# An antibody Fv against a Mesorhizobium peptidoglycan binding-like domain

A phenylalanine on a helix marks this site, accompanied by leucines and an alanine, with charged residues in the neighboring loops. The target is a peptidoglycan binding-like domain-containing protein from an unclassified Mesorhizobium.

Target sequence: MSAPLTTLPGNANKFKEIVLQVQFAMLAYGYYTGELDGTMNPEMRTGLTKLQSDYNLKVTGTITPETLNALRVVAQ

Starting Fv: VH: EVQLVESGGGLVKPGGSLKLSCAASGFTFSDYLMSWVRQTPEKRLELVAHIFIRGDKTYYPDTVKGRFTISRDNAKNTLYLQMSSLKSEDTAMYYCTRLEYTGLIAAYWGQGTTLTVSS VL: DIVMTQSHKFMSTSVGDRVSITCKASQDILSLVAWYQQRPGQSPKLLIYSAKNRHTGVPDRFTGSGSGTDFTFTISSVQAEDLAVYYCQQYRRISLTFGGGTKLEIK

Backbone model:
């Protein structure tokens, strides 16, 4: 069980932390090389689309529970 | 238990070549980004290379780019570092590390293997 | 590259004292900093990640703080076994960089 990366409570901080965790995981799998900034930027959307296609998931370009499971990211 | 064991270090003359190995056990090797980090005689820590999970993507800082090649053999659970055109400033303890999904942080380090580049 | 600067190469302290080690990033790294301990003859050991989070099994006396460019690692009550070199590391970019290290000495 991994702890989320957070500095302060709040929905905006929680979402940024989740996006950061996904960015790190996607980088590790080779689907992302953009800024590790916790934002849903165009490169991240492109990488998510490619990852979802490669993993035979519904291609949404967004963070879905199935995508989190495939990347082993624990969302809180 | 996660274990990383480096080997292959030694004494090499400037311009020479050497290949390091890191035997991994206690985890699914193919699921992790792996890296080499070195520690100079002055005790500075420096990233040497990353190899991503799929193995077809790598990263090198400019100091070693073009001279060093990181690779992995997922069937053998082994990470490699091929070094060529070695310089005296490459003298260091070389550590194999496993980076975590929650960040590019090294929770697991091997014991290290020493490379000395000297005439 | 993001330069990580630890302004003190050496710090002297006594058992039971509170000590703080600083690290400054050359540009904003959010909270993406880790702290490592390296005892003599050992490999580095991860203590703190994400500026404030202790890694599993790390004693409560080790804490971290800061965000942006200025970061602090604190030992609330120094023990003899805390004699080590402490390194900060940024991971905002895959071009990971480490501070130069701060050697904690017991007087």
């Amino acid at each position: 069980m991994s702890a989320p990366l957070t500095t302060l409570p709040g929905n905006a901080n929680k979402f940024k932390e989740i996006v950061l965790q996904v960015q790190f995981a996607m980088l590790a799998y080779g689907y992302y090389t953009g800024e590790l900034d916790g934002t849903m930027n165009p490169e991240m959307r492109t990488g998510l689309t490619k990852l979802q296609s490669d993993y035979n998931l519904k291609v949404t370009g967004t963070i879905t529970p199935e995508t989190l499971n495939a990347l082993r990211v624990v969302a809180q | 238990e996660v274990q990383l064991v480096e080997s292959g270090g030694g004494l090499v003359k400037p311009g020479g070549s050497l290949k390091l190995s890191c035997a991994a056990s206690g985890f699914t090797f193919s699921d992790y980004l792996m890296s080499w980090v070195r520690q100079t005689p002055e005790k500075r820590l420096e990233l040497v290379a990353h190899i991503f999970i799929r193995g077809d993507k790598t990263y090198y800082p400019d100091t070693v780019k073009g001279r060093f090649t990181i690779s992995r053999d997922n069937a053998k659970n082994t990470l490699y570092l091929q070094m060529s055109s070695l310089k005296s400033e490459d003298t260091a303890m070389y550590y194999c590390t496993r980076l975590e999904y929650t960040g590019l942080i090294a929770a697991y380090w091997g014991q290290g293997t020493t490379l000395t580049v000297s005439s | 590259d993001i330069v990580m600067t630890q302004s003190h190469k050496f710090m002297s302290t006594s058992v039971g004292d509170r000590v703080s080690i600083t690290c400054k990033a050359s540009q904003d790294i959010l909270s993406l900093v880790a702290w490592y301990q390296q005892r003599p003859g050992q490999s580095p050991k991860l203590l703190i990640y994400s500026a404030k989070n202790r890694h599993t099994g790390v004693p409560d006396r080790f804490t971290g703080s800061g965000s942006g460019t200025d970061f602090t690692f604190t030992i609330s009550s120094v023990q003899a076994e805390d004699l080590a070199v402490y390194y900060c590391q940024q991971y905002r970019r895959i071009s990971l960089t480490f501070g130069g290290g701060t050697k904690l000495e017991i007087k």

All structures and binding effects here are computed, not measured. Numbering runs sequentially along each chain rather than by an antibody scheme. Binder residues carry VH or VL, and residues without a chain label are the target's. Each mutant is made from the best design so far.

## The helix face and R72

The first mutant combines VH I53->L and VL L30->M. VH I53 rests against target A28 and Y29, with a main-chain hydrogen bond to A28, while VL L30 touches D37. This mutant is predicted to bind less avidly than the starting design and is dropped. Its position on the target is too uncertain for contacts to explain why such conservative swaps fare poorly.

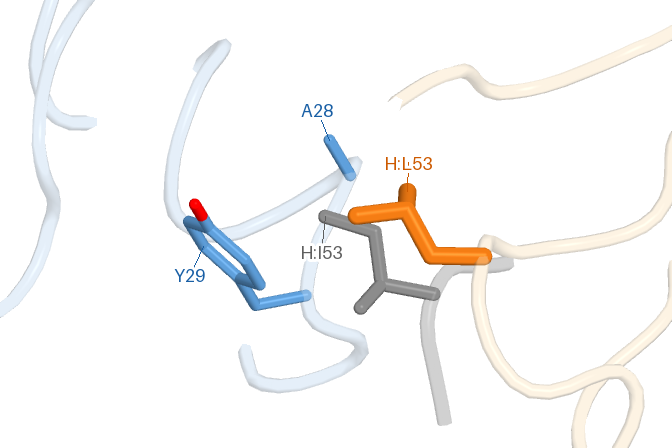
VH I53->L beside target A28 and Y29, with the old side chain gray, the new one orange and target residues blue. Here and below, any dashes link polar atoms that lie close in one sampled model; a bond that most other predictions lack is treated as absent in the text.

Next come VH L33->M and VH Y101->R. The leucine lies against A28 and the tyrosine against R72. The modelled complex is tighter than the starting one, and both swaps are carried forward.

VH M33 still touches A28. VH R101 stays against R72 and adds hydrogen bonds to Y29 and, backbone to backbone, to A25. VH T102 now reaches Q21 and V73, although VL R93 loses its salt bridge to E35. The added contacts may outweigh the repulsion between the neighboring arginines, but neither swap can be credited alone.

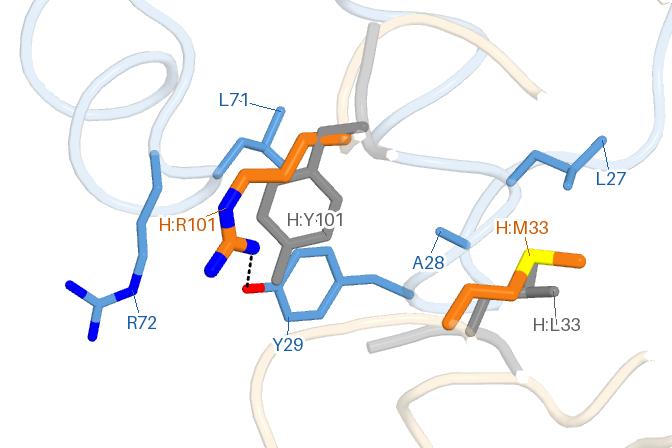
VH Y101->R and VH L33->M among target L27, A28, Y29, L71 and R72.

## CDR-H2 and the stretch from F24 to Y29

VH I53->F is paired with VH G103->K. The isoleucine sits on A28 and Y29, and the glycine, in CDR-H3, only grazes F24. Together the swaps are predicted to impair binding severely, so neither is kept. No reliable bound structure emerges. Both add bulk beside the helix, making crowding a possible cause.

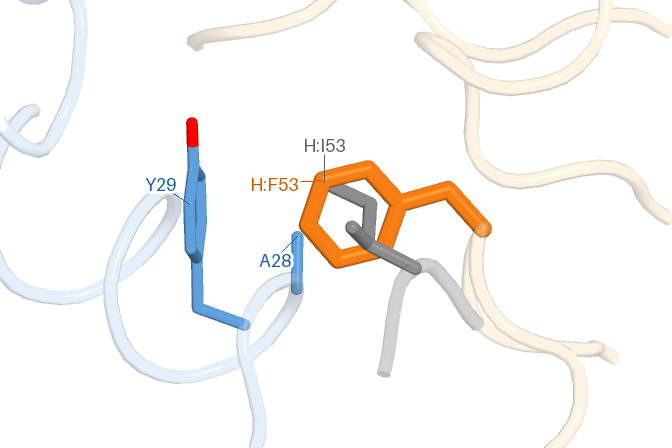
VH I53->F beside target A28 and Y29.

VH F52->Y and VL Y91->E alter aromatic contacts, the first with L27 and A28, the second with F24. Against the best design so far, this mutant loses on predicted affinity and is set aside.

VH Y52 keeps the same partners, but VL E91 leaves F24 and merely brushes L36. The bond to A25 and the VH T102 contacts disappear, despite new packing elsewhere and a restored VL R93 salt bridge. A carboxylate is probably a poor substitute for a ring beside the nonpolar F24.

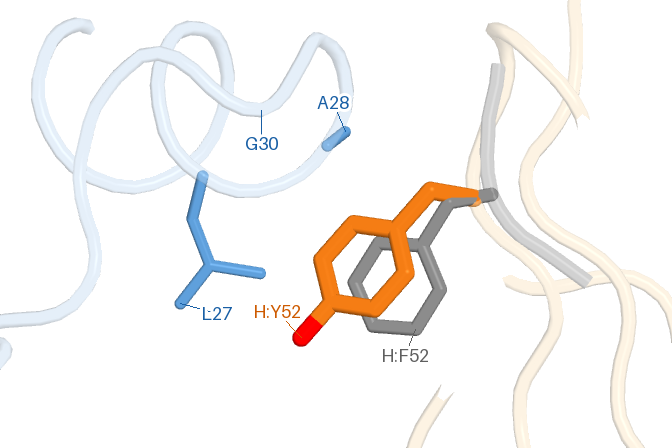
VH F52->Y beside target L27, A28 and G30.

VH F52->Y returns with VH I53->Y, changing adjacent residues that together cover L27, A28 and Y29. The pair is predicted to leave the Fv a much poorer binder and is discarded. The Fv cannot be placed with confidence. Since VH Y52 is accommodated in the previous mutant, suspicion falls on the ring at VH position 53, or on the combination.

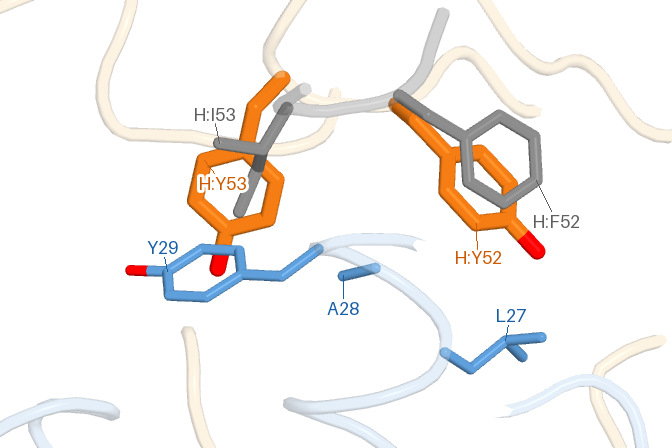
VH I53->Y and VH F52->Y beside target L27, A28 and Y29.

In VH R54->L with VH G103->T, the outgoing arginine leans on Y29 and the glycine skims F24. This mutant is expected to bind less avidly than the best design so far and is not retained.

VH T103 now lies against F24, but VH L54 hardly reaches Y29. Among other shifts, VH F52 trades A28 for G30 and VH R101 loses its bond to A25. The extra packing apparently fails to offset a weaker hold farther along the helix.

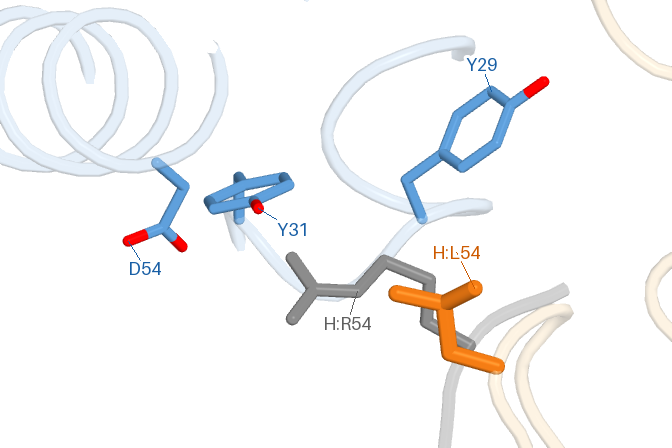
VH R54->L near target Y29, Y31 and D54.

## CDR-H3 and its neighbors

VH I53->K and VH R101->I exchange nonpolar and charged character. VH I53 covers A28 and Y29, while VH R101 bonds to A25 and Y29 and touches R72. The complex is computed to be far looser, and both swaps are dropped. With no trustworthy structure, burial of the lysine's charge and loss of the arginine's side-chain hydrogen bonding remain conjectures.

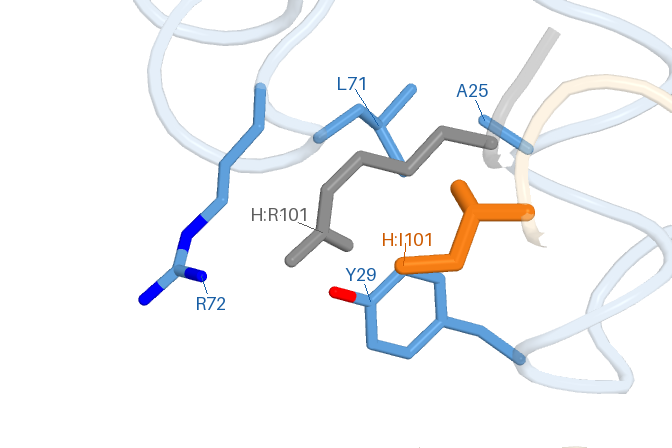
VH R101->I among target A25, Y29, L71 and R72.

VH M33->L restores the original residue against A28, and VH L104->F enlarges a side chain resting on F24. The predicted effect is a large loss of binding, so the design stays as it is. The new contacts cannot be established. Because the starting design accommodates VH L33, an oversized ring at VH position 104 is the likelier cause.

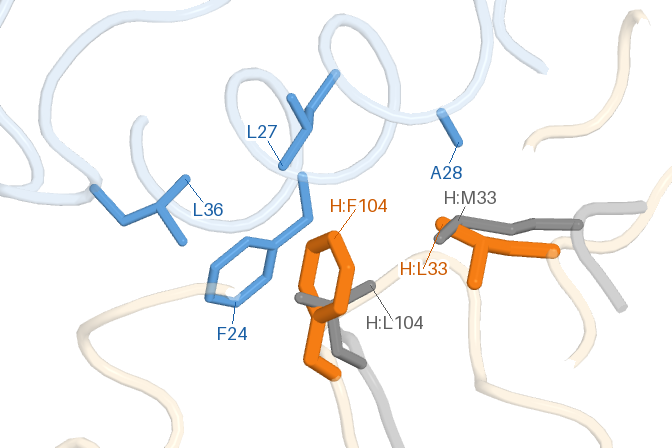
VH L104->F and VH M33->L among target F24, L27, A28 and L36.

VH F52->V replaces the ring on L27 and A28, while VH T102->H replaces the threonine touching Q21 and V73. Against the best design so far, this mutant wins on predicted affinity, and both swaps are carried forward.

VH V52 meets A28 and G30, whereas VH H102 only grazes F24. VH M33 extends to L27, VH K57 hydrogen-bonds to the G30 backbone, and VL R93 regains E35, although the bond to A25 is lost. The compact valine may let CDR-H2 settle more closely, but the histidine could also contribute.

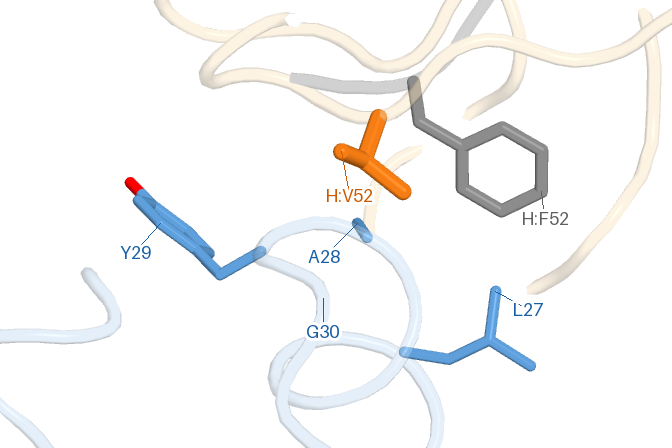
VH F52->V beside target L27, A28, Y29 and G30.

## The charged loops and the helix face

VH V52->F is combined with VL R92->K. The valine touches A28 and G30, and the arginine forms a salt bridge with E35. These swaps are predicted to make the Fv a poorer binder, and the mutant is set aside.

VL K92 keeps the salt bridge, adds a main-chain hydrogen bond to L36 and lies against L36 and D37. VH F52 contacts L27, G30 and T33 but leaves A28, and VH L104 loses F24. Since the lysine gains contacts, the ring seems the more plausible liability.

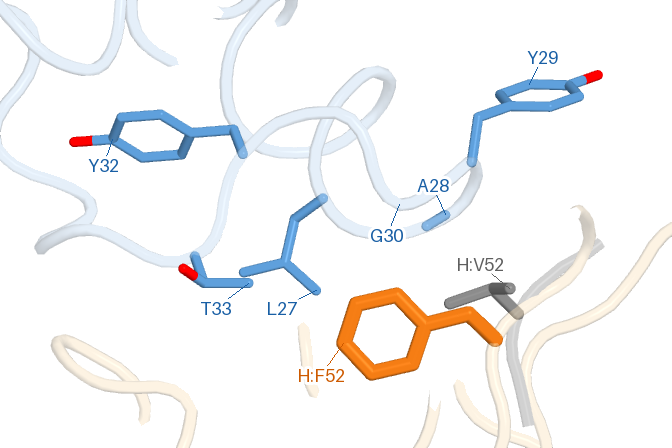
VH V52->F among target L27, A28, Y29, G30, Y32 and T33.

VH D31->N and VL R93->K change residues that form salt bridges with R72 and E35, respectively. The mutant is expected to bind about as well as the best design so far, which stays in place. VH N31 has no lasting contact, and VL K93 scarcely reaches E35. These bridges may contribute little overall, as is common when water competes for charged groups.

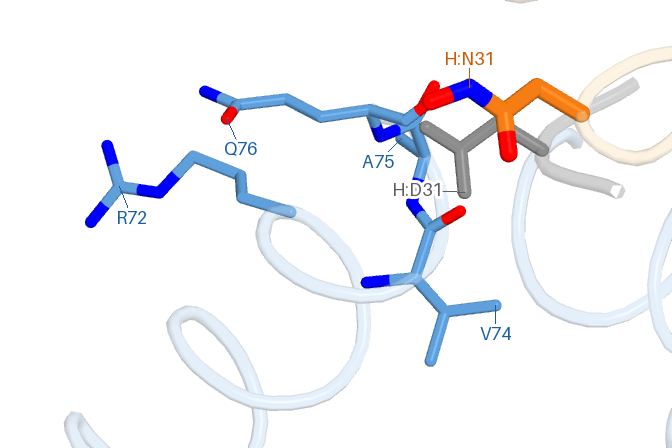
VH D31->N near target R72, V74, A75 and Q76.

VH D31->R reverses the charge paired with R72, and VL L32->Y replaces a leucine against F24 and L36. The modelled complex is far looser, and neither swap is kept.

VH R31 sits against the like-charged R72. VL Y32 touches L20 instead of the leucine's partners, and VL L30 loses D37. Repulsion and disturbed hydrophobic packing could each be responsible.

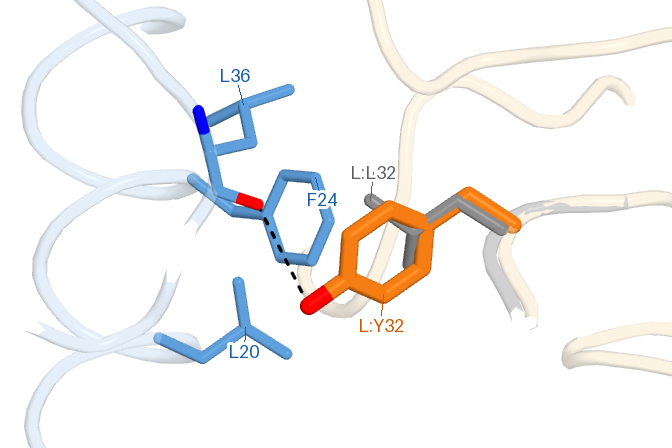
VL L32->Y among target L20, F24 and L36.

## CDR-H2 at Y29 and Y31

VH I53->N and VH R54->N put short amides side by side. The isoleucine covers A28 and Y29, and in this design the arginine lies on Y31, hydrogen-bonding to it and to the Y29 backbone. The pair is predicted to impair binding and is dropped.

VH N53 preserves the packing and main-chain bond at A28 but loses Y29, while VH N54 finds no steady partner. The asparagines probably lack the nonpolar surface and reach needed to engage these tyrosines.

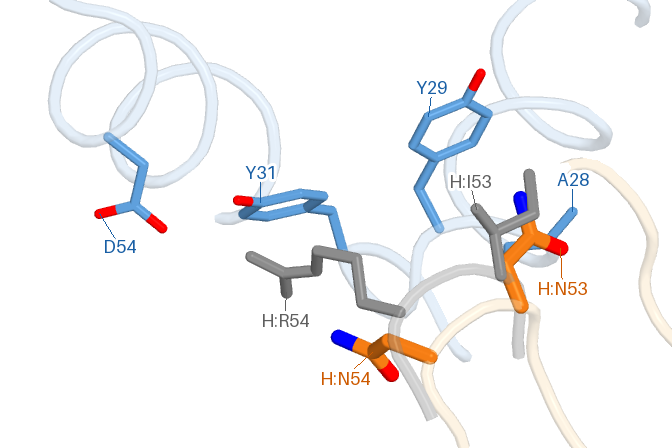
VH I53->N and VH R54->N near target A28, Y29, Y31 and D54.

## CDR-H3 and CDR-L3 around L36

VH A106->P changes a residue with no stable target contact, and VL R92->K again changes a salt-bridge partner of E35. This mutant beats the best design so far on computed affinity, and both swaps are carried forward.

VL K92 again holds E35, bonds to the L36 backbone and touches L36 and D37. VH L104 gains L36 while keeping F24, and VL L30 reaches K16, although VL Y91 leaves F24. VH P106 has no steady contact but may stiffen CDR-H3. The same lysine appears in an earlier losing mutant, so its contacts alone do not ensure a gain.

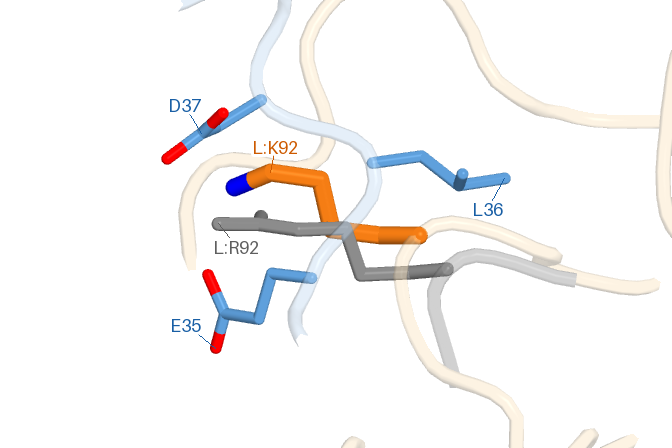
VL R92->K beside target E35, L36 and D37.

VH V52->Y replaces the valine on A28, and VH L104->I reshapes the side chain spanning F24, L27 and L36. The swaps are predicted to leave the Fv a far poorer binder and are discarded.

VH Y52 touches L27 and A28. VH I104 keeps F24 and L27 but loses L36, as do VL L32 and VL K92. Either the bulky ring or isoleucine's branching closer to the backbone may shift the Fv away from that loop.

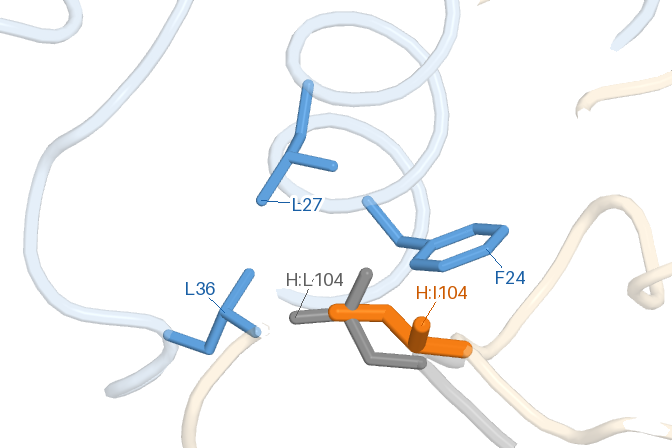
VH L104->I among target F24, L27 and L36.

## The whole interface

The best design overall carries VH L33->M, VH F52->V, VH Y101->R, VH T102->H, VH A106->P and VL R92->K. It is predicted to bind far better than the starting Fv, with moderate confidence in the modelled interface.

Final Fv: VH: EVQLVESGGGLVKPGGSLKLSCAASGFTFSDYMMSWVRQTPEKRLELVAHIVIRGDKTYYPDTVKGRFTISRDNAKNTLYLQMSSLKSEDTAMYYCTRLERHGLIPAYWGQGTTLTVSS VL: DIVMTQSHKFMSTSVGDRVSITCKASQDILSLVAWYQQRPGQSPKLLIYSAKNRHTGVPDRFTGSGSGTDFTFTISSVQAEDLAVYYCQQYKRISLTFGGGTKLEIK

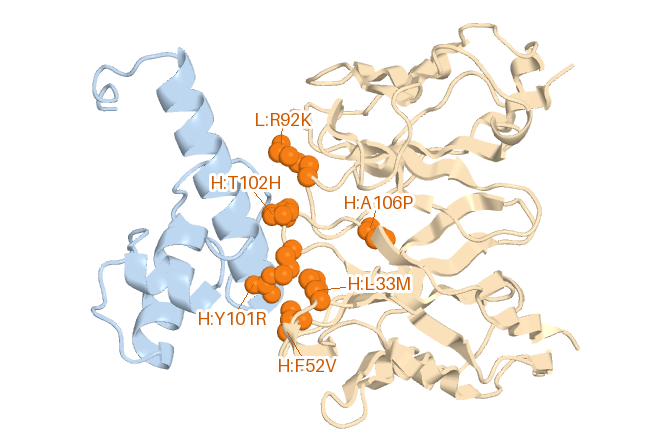
The final complex, with the target pale blue, the binder pale orange and side chains that differ from the start as orange spheres.

Because the swaps come in pairs, preferences at single positions are inferences. Along the target helix, the predictions favor nonaromatic hydrophobic side chains: VH M33 and a compact VH V52 at A28, VH I53 at A28 and Y29, and VH L104 linking F24 and L27 to L36, which VL L32 also touches. Around this patch they favor long, hydrogen-bonding side chains. In the final model, VH R54 reaches Y55, VH R101 reaches the L71 backbone, and VL K92 holds E35 and the L36 backbone.

The salt bridges from VH D31 and VL R93 appear dispensable, though a positive charge at VH position 31 is suspect. The predictions disfavor replacing VH I53, shortening VH R54, enlarging VH G103, putting an acid at VL position 91, and placing aromatic rings at VH positions 52, 53 and 104 or VL position 32.